Start with a single aspartate. It sits in a loop on a surface where arginines and lysines are common, and much of the antibody we are about to look at gathers around it. The protein is a TNase-like domain-containing protein from Burkholderiales, a relative of the nucleases that cut DNA and RNA.

The target's sequence: MRVIDGDTVAVLSADRKMTRCRLYGIDAPEKGQAYGEVSKKSLSDLAYRKVLDVRLTGTDRYGRAICRLLLDGVDINREQVARGMAWVYRRYSQDRAYFDAEAGARSQRLGLWAGTNPVPPWDFRRQ

The starting antibody, heavy and light variable domains: VH: EVQLVESGGGLVKPGGSLKLSCAASGFTISDYYMSWVRQTPEKRLEWVAMIEPGNGKTYYPDSVKGRFTISRDNAKNTLYLQMSSLRSEDTAMYYCARSLITFLFTYWGQGTLVTVSS VL: DIQMTQSPASQSASLGESVTITCLASQTINSYLAWYQQKPGKSPQLLIYAASSLRDGVPSRFSGSGSGTKFSFKISSLQAEDFVSYYCQQSFEIPSTFGGGTKLEIK

The predicted pose of the binder on its target:
């Protein structure tokens, strides 16, 4: 398994096929954006060298797989948000647990919330 | 299969020391957050130590800070809890647990009993 | 430290009934609340995290709700194996702390 950035992994299945998975419901800081490398490292700390359950939830308009990652039955996508390492991606999610995790990270000034005026990745990409 | 097996518990006098071990199998302990959680005779649960994957940074509540040390031996895939200056209130069943950074304890051992008594 | 006050300490119920257990936090913990089950002679097992998210593989008769300071844990249609102990845990701040537990007994 290989972490590409804070919301994207490449997973090797038992049949040795590599599949890129974008994490459902979240959007991490971009490469070159503040906290981009920190977010990538956070996902690596959660996922690299660990045995994960990968649940395909769909594909995006670009053909990328969208997945929920579980570690020990716990949603890792949510844990990225809870640690202040990703935003909730509102297009996919009315998910209360994800929004509560984001609110908690904001209130504790964790990760990307430690700075002033954090820029959402979707706004950063418009530059 | 994930398994955690604690050992090293026993009877010790106040002020004494004891070192607990937790043998892990089915996973590499240095890749995961690992914790010790204890349960008192009154059945209260209390987190007492955590060690990070990789760098091995450690965390403790004030109740045991300075008296307890969590460590691991990656070659033996074994977690330790070194306890010193033991008090009667340290009497408990001590569990080794695989944890997430957010203190979710997802796999537990069977426990090892520590009794601190005159 | 955040004190977790769990109630009741014990509860009797019959098979097929529903029960609710409550935890109160001494300050807001947002939704950083977990629930554990402990069978006699065994270690605790995580059932619910983030106040309301079921751990994968946990039966749907278990549910959690709440945010802020007041949280509830409900078991619907009680099965024989459910008559054991339950604990809440906050993970909002270090040190993480547990409620005092609830022993569920069959009538």
């Amino acid at each position: 398994m290989r972490v590409i950035d804070g919301d994207t992994v490449a997973v090797l299945s038992a049949d040795r096929k590599m599949t890129r998975c974008r994490l459902y419901g979240i959007d991490a800081p971009e490469k070159g954006q503040a906290y981009g490398e920190v977010s990538k490292k956070s996902l690596s700390d959660l996922a690299y060298r660990k045995v994960l359950d990968v649940r395909l939830t769909g594909t995006d308009r670009y053909g990328r797989a969208i997945c929920r990652l579980l570690l020990d039955g716990v949603d890792i996508n949510r844990e990225q948000v809870a640690r202040g390492m990703a935003w909730v991606y509102r297009r996919y999610s009315q998910d209360r647990a994800y929004f509560d995790a984001e609110a908690g990270a904001r209130s504790q000034r964790l990760g990307l919330w430690a700075g002033t005026n954090p820029v959402p990745p979707w706004d950063f990409r418009r530059q | 299969e994930v398994q955690l097996v604690e050992s090293g518990g026993g009877l010790v006098k106040p002020g004494g020391s004891l070192k607990l071990s937790c043998a892990a199998s089915g996973f590499t302990i240095s890749d995961y957050y690992m914790s010790w959680v204890r349960q008192t005779p009154e059945k209260r649960l209390e987190w007492v130590a955590m060690i990070e994957p990789g760098n091995g940074k450690t965390y403790y509540p004030d109740s045991v800070k300075g008296r307890f040390t969590i460590s691991r031996d990656n070659a033996k895939n074994t977690l330790y809890l070194q306890m010193s200056s033991l008090r009667s209130e340290d009497t408990a069943m001590y569990y080794c647990a695989r944890s997430l950074i957010t203190f979710l304890f997802t796999y537990w051992g069977q426990g090892t009993l520590v009794t601190v008594s005159s | 430290d955040i004190q977790m006050t769990q109630s009741p300490a014990s509860q009797s119920a019959s098979l097929g009934e529903s029960v609710t257990i409550t935890c109160l936090a001494s300050q807001t913990i947002n939704s950083y609340l977990a629930w554990y089950q402990q069978k006699p002679g065994k270690s605790p097992q995580l059932l619910i995290y983030a106040a309301s998210s079921l751990r994968d593989g946990v039966p749907s008769r278990f549910s959690g709700s709440g945010s802020g300071t007041k949280f509830s844990f409900k078991i619907s249609s009680l099965q024989a194996e459910d008559f054991v102990s339950y604990y809440c845990q906050q993970s909002f701040e270090i040190p993480s702390t547990f409620g005092g537990g609830t022993k569920l007994e069959i009538k």

Numbering simply counts along each chain as shown, so it is not an antibody numbering scheme. Our aspartate is D72 on the target. Around it lie L71, G73, V74 and D75, with basic residues such as R49, K50, R78 and R96 further out, and a second acidic spot at D100 on a helix.

In the starting complex, the heavy chain's third loop surrounds D72. R98 forms a salt bridge with it, T106 hydrogen-bonds to it, and Y107 lies against it. Heavy L100 and L104 rest on V74. In the heavy chain's first loop, D31 pairs with target R49 and Y32 covers K50. On the light chain, framework residue Y49 covers V74 and hydrogen-bonds to the backbone of D75, while R55 and D56 in the second loop hold the stretch around G73.

One caution before we begin: the complexes are models and the verdicts on binding are computed from them, so nothing here has been measured, and whether any of these antibodies really binds is unknown. Each trial is compared with the best design so far, which I call the parent.

Trial 1 makes the swap heavy L100→P, in the third loop, and the result is a predicted gain. In the parent, here the starting design, L100 lies against target V74. The proline leaves V74 and rests on L71 and D72 instead, while neighboring heavy I101 picks up contact with E79. Proline is smaller than leucine but still nonpolar, so it can plausibly use the greasy side of L71. The broader contact may help, though the model doesn't separate the two changes. P100 is carried forward into the new parent.

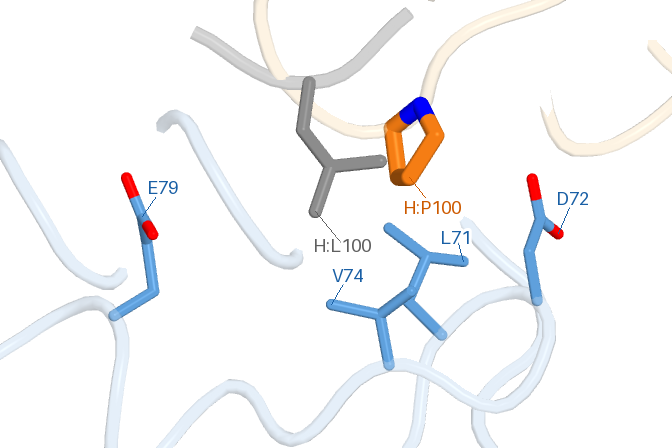
Close-up of heavy L100→P, with the old side chain gray, the new one orange, and target residues L71, D72, V74 and E79 blue. Throughout, dashed lines are the polar contacts of just the one model drawn; the description keeps to bonds found in a majority of the models.

Trial 2 stays in that loop with heavy Y107→N, and this one is less likely to bind, by the model. Y107 lays its ring against target D72. Asparagine is much smaller and only grazes the aspartate, and heavy P100 loses its own contact with D72 as well. The likely reason is lost surface: asparagine is polar enough for this spot but too short to cover it. The parent stays.

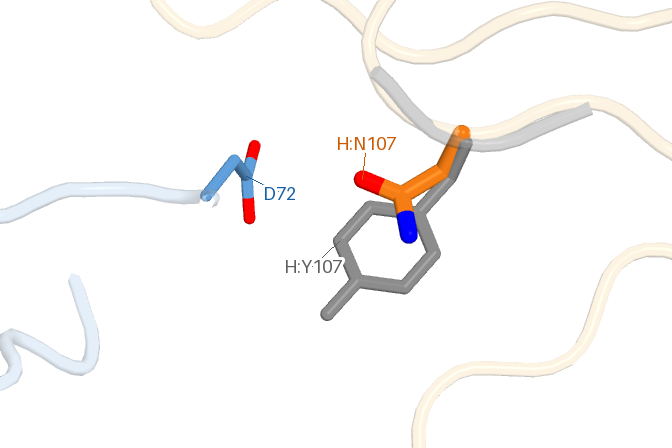
Close-up of heavy Y107→N beside target residue D72.

Now the light chain. Trial 3 is light A50→W, in the second loop, and it comes out as a predicted loss. The parent's alanine makes only slight contact with target R78. Tryptophan reaches R78, A82 and A101, and light Y49 gains contact with D75. So there is more contact and a worse verdict. Perhaps so large a side chain costs more here than it earns, but the contacts themselves don't show the cost. Alanine stays.

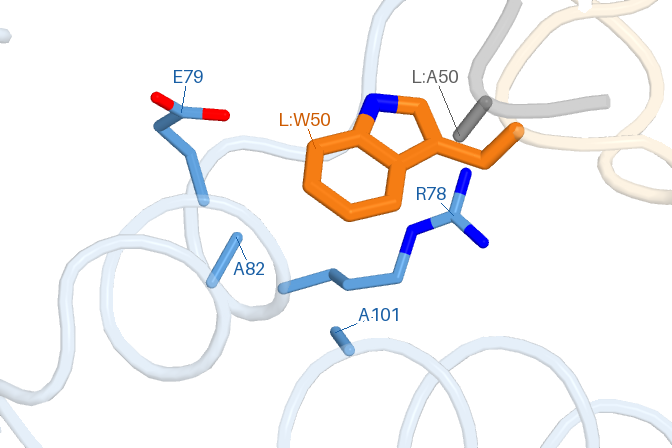
Close-up of light A50→W, with target residues R78, E79, A82 and A101.

Next door, trial 4 tests light Y49→V, and the model again predicts a loss. Y49 does two things in the parent: it covers target V74, and its side chain hydrogen-bonds to the backbone of D75. Valine keeps the first and cannot do the second, since it has no polar group to offer. The missing hydrogen bond is the simplest explanation. The parent is unchanged.

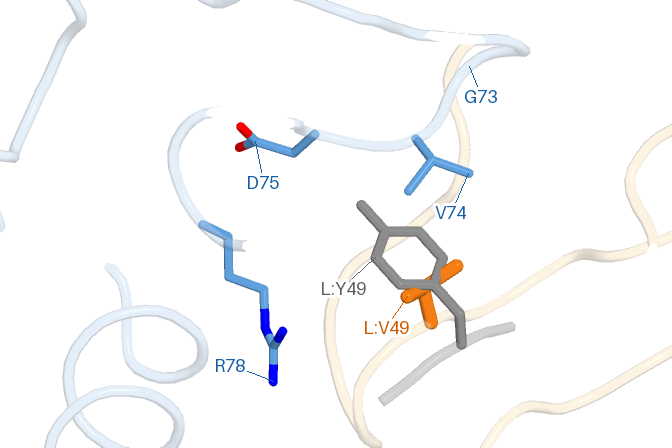
Close-up of light Y49→V, with target residues G73, V74, D75 and R78.

In trial 5, heavy Y32→W leaves predicted binding about where it was. Y32, in the first heavy loop, lies over target K50. Tryptophan still does that and also reaches L71 and D72, but heavy P100 gives up its contact with D72. One aromatic replaces another, and the gain and the loss may roughly cancel. With no clear improvement, the parent keeps its tyrosine.

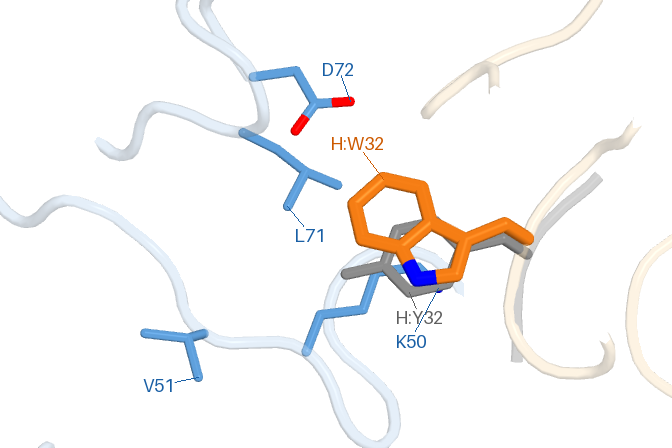
Close-up of heavy Y32→W, with target residues K50, V51, L71 and D72.

Trial 6 puts a large aromatic on the light chain's second loop, light S53→F, and the design is less likely to bind, by the model. Serine is only lightly in touch with target R78 and A97. Phenylalanine spreads over D75, R78, A97 and Y98. Two of those four are charged, and a purely greasy ring has little to offer them, which may be part of the trouble. The added contact does not pay, and S53 remains.

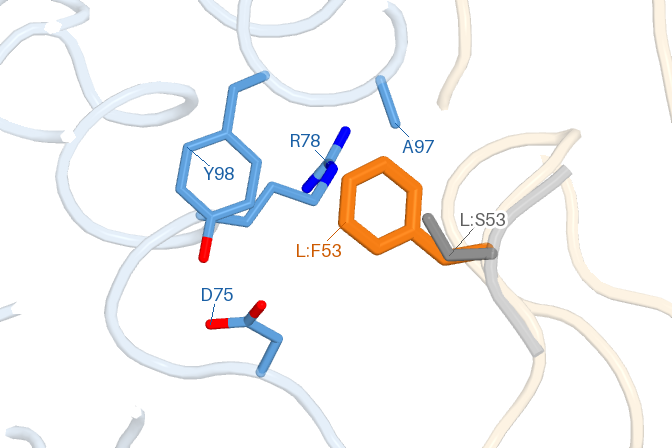
Close-up of light S53→F, with target residues D75, R78, A97 and Y98.

Back on the heavy chain, trial 7 is D31→Y, and the prediction hardly moves. The parent's D31 rests against target R49, and its backbone hydrogen-bonds to K50. Tyrosine keeps both and adds a hydrogen bond to R49. It also gives up a negative charge facing an arginine, so the exchange could well be even. The parent keeps D31.

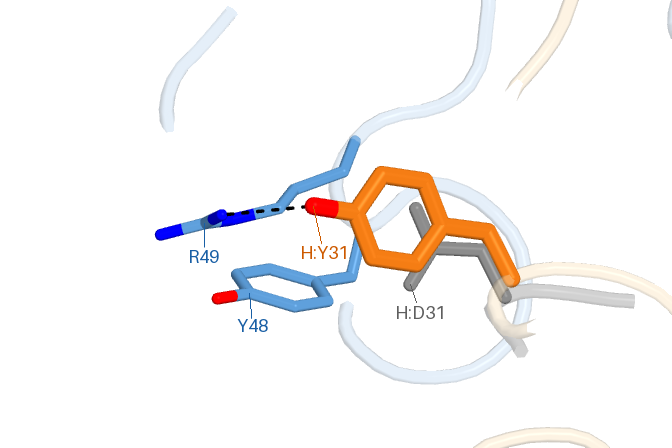
Close-up of heavy D31→Y, with target residues Y48 and R49.

Trial 8 returns to light Y49, this time as Y49→F, and here the predicted loss is large. The change is tiny on paper: the ring stays and the hydroxyl goes. Phenylalanine still covers V74 and even touches D75, but the hydrogen bond to D75's backbone is gone. That fits what valine does at this position, and it points to the hydroxyl as the part that matters. Why phenylalanine fares so much worse than its parent, when it keeps the ring, the contacts don't say. Y49 stays.

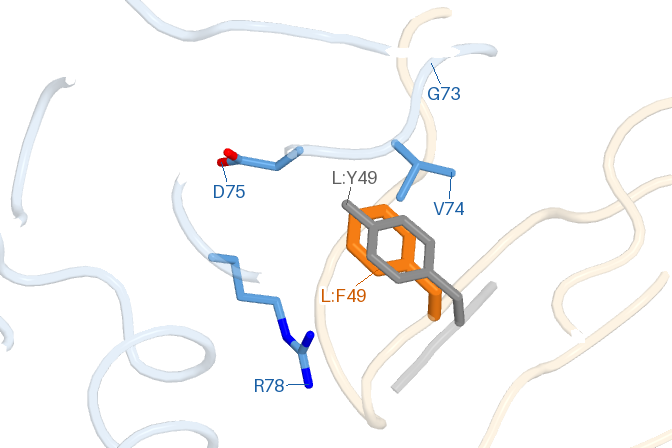
Close-up of light Y49→F, with target residues G73, V74, D75 and R78.

Trial 9 is heavy Y32→R, and it brings a predicted loss. Arginine still lies along target K50, but now two positive charges sit close together, and D31's backbone loses its hydrogen bond to K50. Repulsion between like charges is the natural suspect. Tryptophan, with no charge, holds even at this same position. The parent keeps Y32.

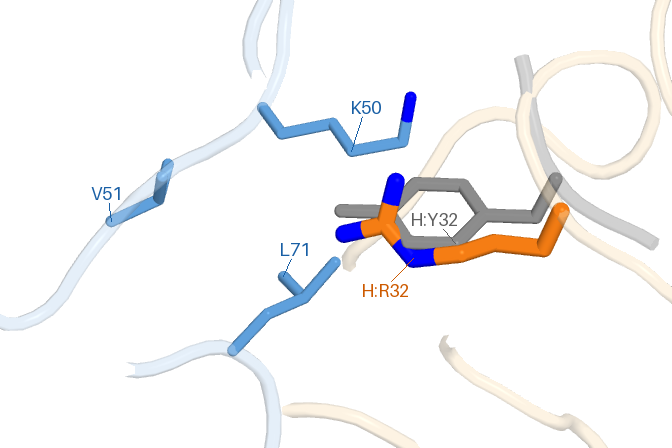
Close-up of heavy Y32→R, with target residues K50, V51 and L71.

For trial 10 we go to the light chain's first loop, with S31→H, and the model favors it: a predicted gain. The parent's serine has no lasting contact with the target. Histidine comes within reach of D100, though only just, and light Y32 beside it settles against Q108. Histidine is larger than serine and can carry some positive charge, which would suit an aspartate, but such a light touch makes that a tentative reading. H31 joins P100 in the new parent.

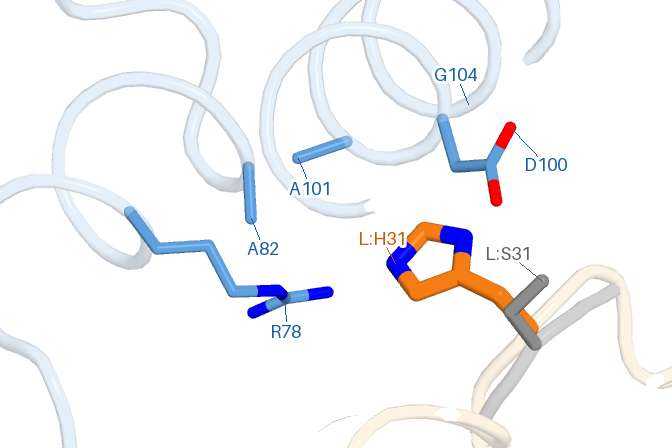
Close-up of light S31→H, with target residues R78, A82, D100, A101 and G104.

Trial 11 stays near D100 with light S52→R, and it too is more likely to bind, by the model. Serine at this second-loop position has no lasting contact. Arginine stretches across R96 and A97 and forms a salt bridge with D100. It also sits near R96, another positive charge, which ought to cost something. The pairing with D100 presumably outweighs that. R52 is carried forward, so the parent now holds P100, H31 and R52.

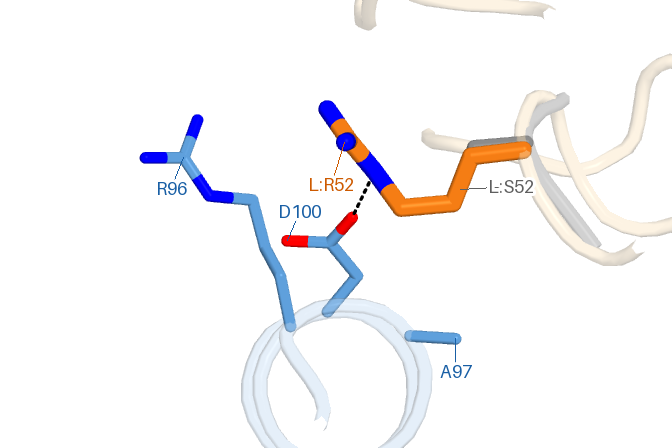
Close-up of light S52→R, with target residues R96, A97 and D100.

Trial 12 makes the swap light Y32→K, and the prediction is about level with the parent. Y32 touches target Q108 and hydrogen-bonds to it. Lysine has no lasting contact at all, yet light N30 now forms a hydrogen bond to S107. That new bond may make up for what is lost, and the old contact with Q108 looks dispensable. The parent keeps its tyrosine.

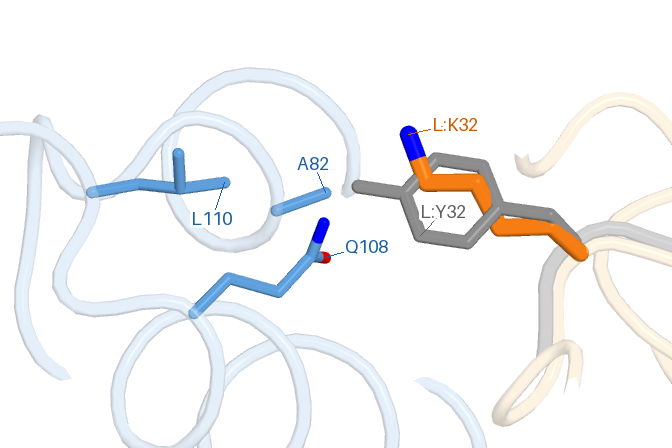
Close-up of light Y32→K, with target residues A82, Q108 and L110.

Trial 13 revisits heavy D31, now as D31→N, and once more there is no real change in the prediction. Asparagine stays against target R49, hydrogen-bonds to R49's backbone, and keeps its own backbone bond to K50. Like tyrosine before it, it removes the negative charge without a visible penalty, so that charge seems to matter little here. D31 stays.

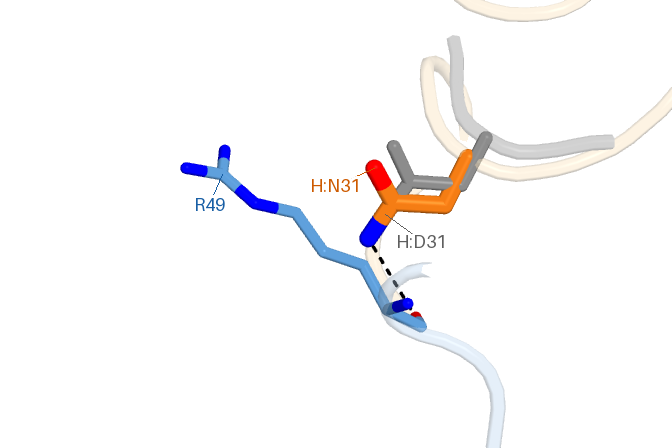
Close-up of heavy D31→N, with target residue R49.

Trial 14 takes light F92→P, in the third loop, and gives a predicted loss. The phenylalanine has only a slight touch on target Q108, and proline has none. Losing a large aromatic at the edge may matter, but so faint a contact explains little by itself. F92 remains.

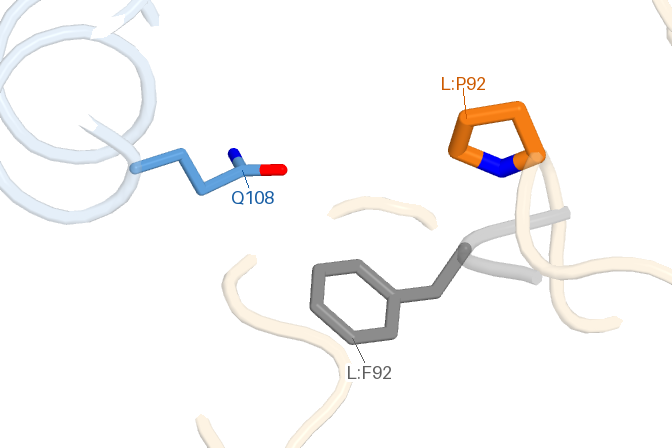
Close-up of light F92→P, with target residue Q108.

In trial 15, light R52→Y, the design is less likely to bind, by the model. Tyrosine still covers R96 and A97 and hydrogen-bonds to D100, but it cannot form the salt bridge. Light Y32 also drops its contact with Q108, which trial 12 suggests is a minor matter. The lost positive charge opposite D100 is the likelier reason. R52 stays.

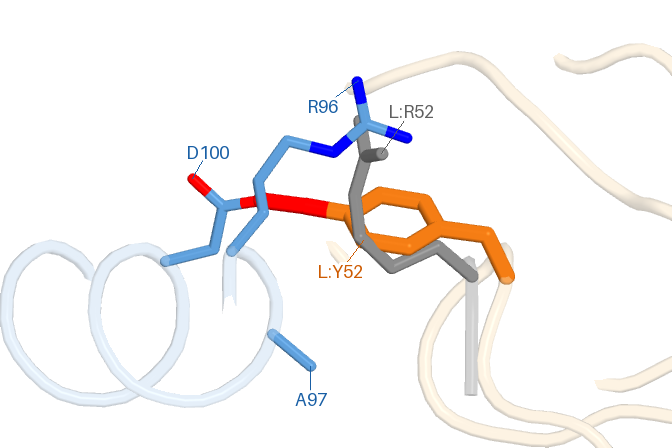
Close-up of light R52→Y, with target residues R96, A97 and D100.

Trial 16 is light S53→G, a swap that removes little more than a hydroxyl group, and the predicted loss is large. Serine's light touch on R78 and A97 disappears, and light Y32 lets go of Q108. Those are small changes beside so big a drop, and the contacts don't account for it. The parent keeps S53.

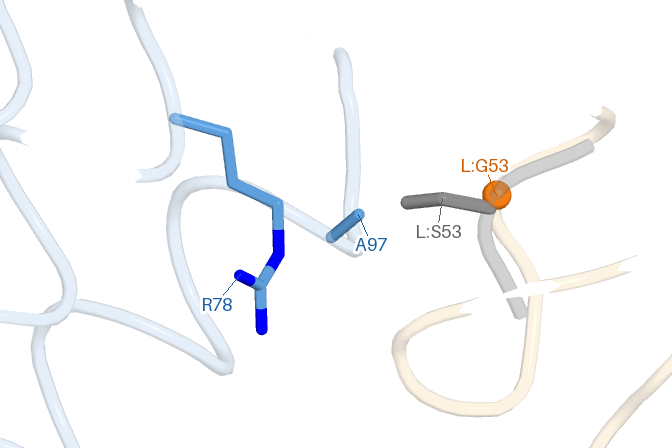
Close-up of light S53→G, with target residues R78 and A97.

Trial 17 makes the swap light A50→P, and again the model predicts a large loss. Proline itself still touches R78, just as alanine does. The damage shows up next door: light Y49 loses both V74 and its hydrogen bond to D75's backbone, and light Y32 loses Q108. Given how the Y49 swaps fare, the disturbed tyrosine is a reasonable explanation. A50 stays.

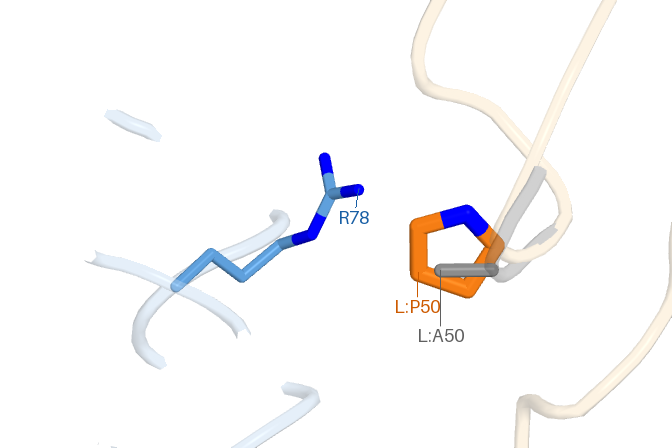
Close-up of light A50→P, with target residue R78.

So the best design overall is the parent from trial 11, the starting antibody with heavy L100→P, light S31→H and light S52→R. Its predicted gain over the start is large, and in its model H31 now hydrogen-bonds to D100, beside R52's salt bridge.

The best design's sequence: VH: EVQLVESGGGLVKPGGSLKLSCAASGFTISDYYMSWVRQTPEKRLEWVAMIEPGNGKTYYPDSVKGRFTISRDNAKNTLYLQMSSLRSEDTAMYYCARSPITFLFTYWGQGTLVTVSS VL: DIQMTQSPASQSASLGESVTITCLASQTINHYLAWYQQKPGKSPQLLIYAARSLRDGVPSRFSGSGSGTKFSFKISSLQAEDFVSYYCQQSFEIPSTFGGGTKLEIK

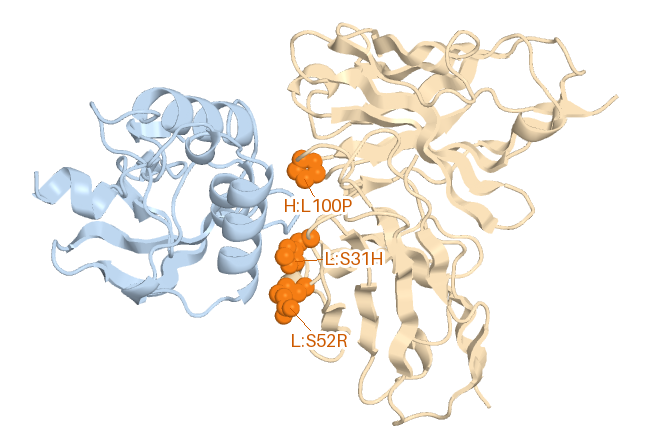
The whole final complex, with the target pale blue, the binder pale orange, and the side chains that differ from the start shown as orange spheres.

What does this target want from a binder? Around D72, the predictions favor a close-fitting heavy third loop: a broad aromatic at 107 rather than a short asparagine, and proline rather than leucine at 100. R98 and T106 also hold D72 in the model, but no trial tests them. At heavy 32, an uncharged aromatic suits K50, and a positive charge is best avoided. Heavy 31 is forgiving: aspartate, tyrosine and asparagine come out alike.

On the light chain, the clearest demand is at 49, where tyrosine offers both a ring for V74 and a hydroxyl for D75's backbone. Keep its neighbor at 50 small, but not proline. At 52, a long positive side chain that can pair with D100 does better than serine or tyrosine. Histidine at 31 appears to help at the same aspartate, on the evidence of one swap. At 53, serine beats both the bulkier phenylalanine and the bare glycine, for reasons the contacts leave open. Phenylalanine at 92 is preferred to proline, while 32 accepts lysine as readily as tyrosine.

The broader lesson is that more contact does not guarantee a better prediction. Tryptophan at light 50 and phenylalanine at light 53 both touch more of the target and both fare worse. What the predictions favor here is matched chemistry: positive charge opposite D100, a hydroxyl near D75, and no added positive charge beside K50.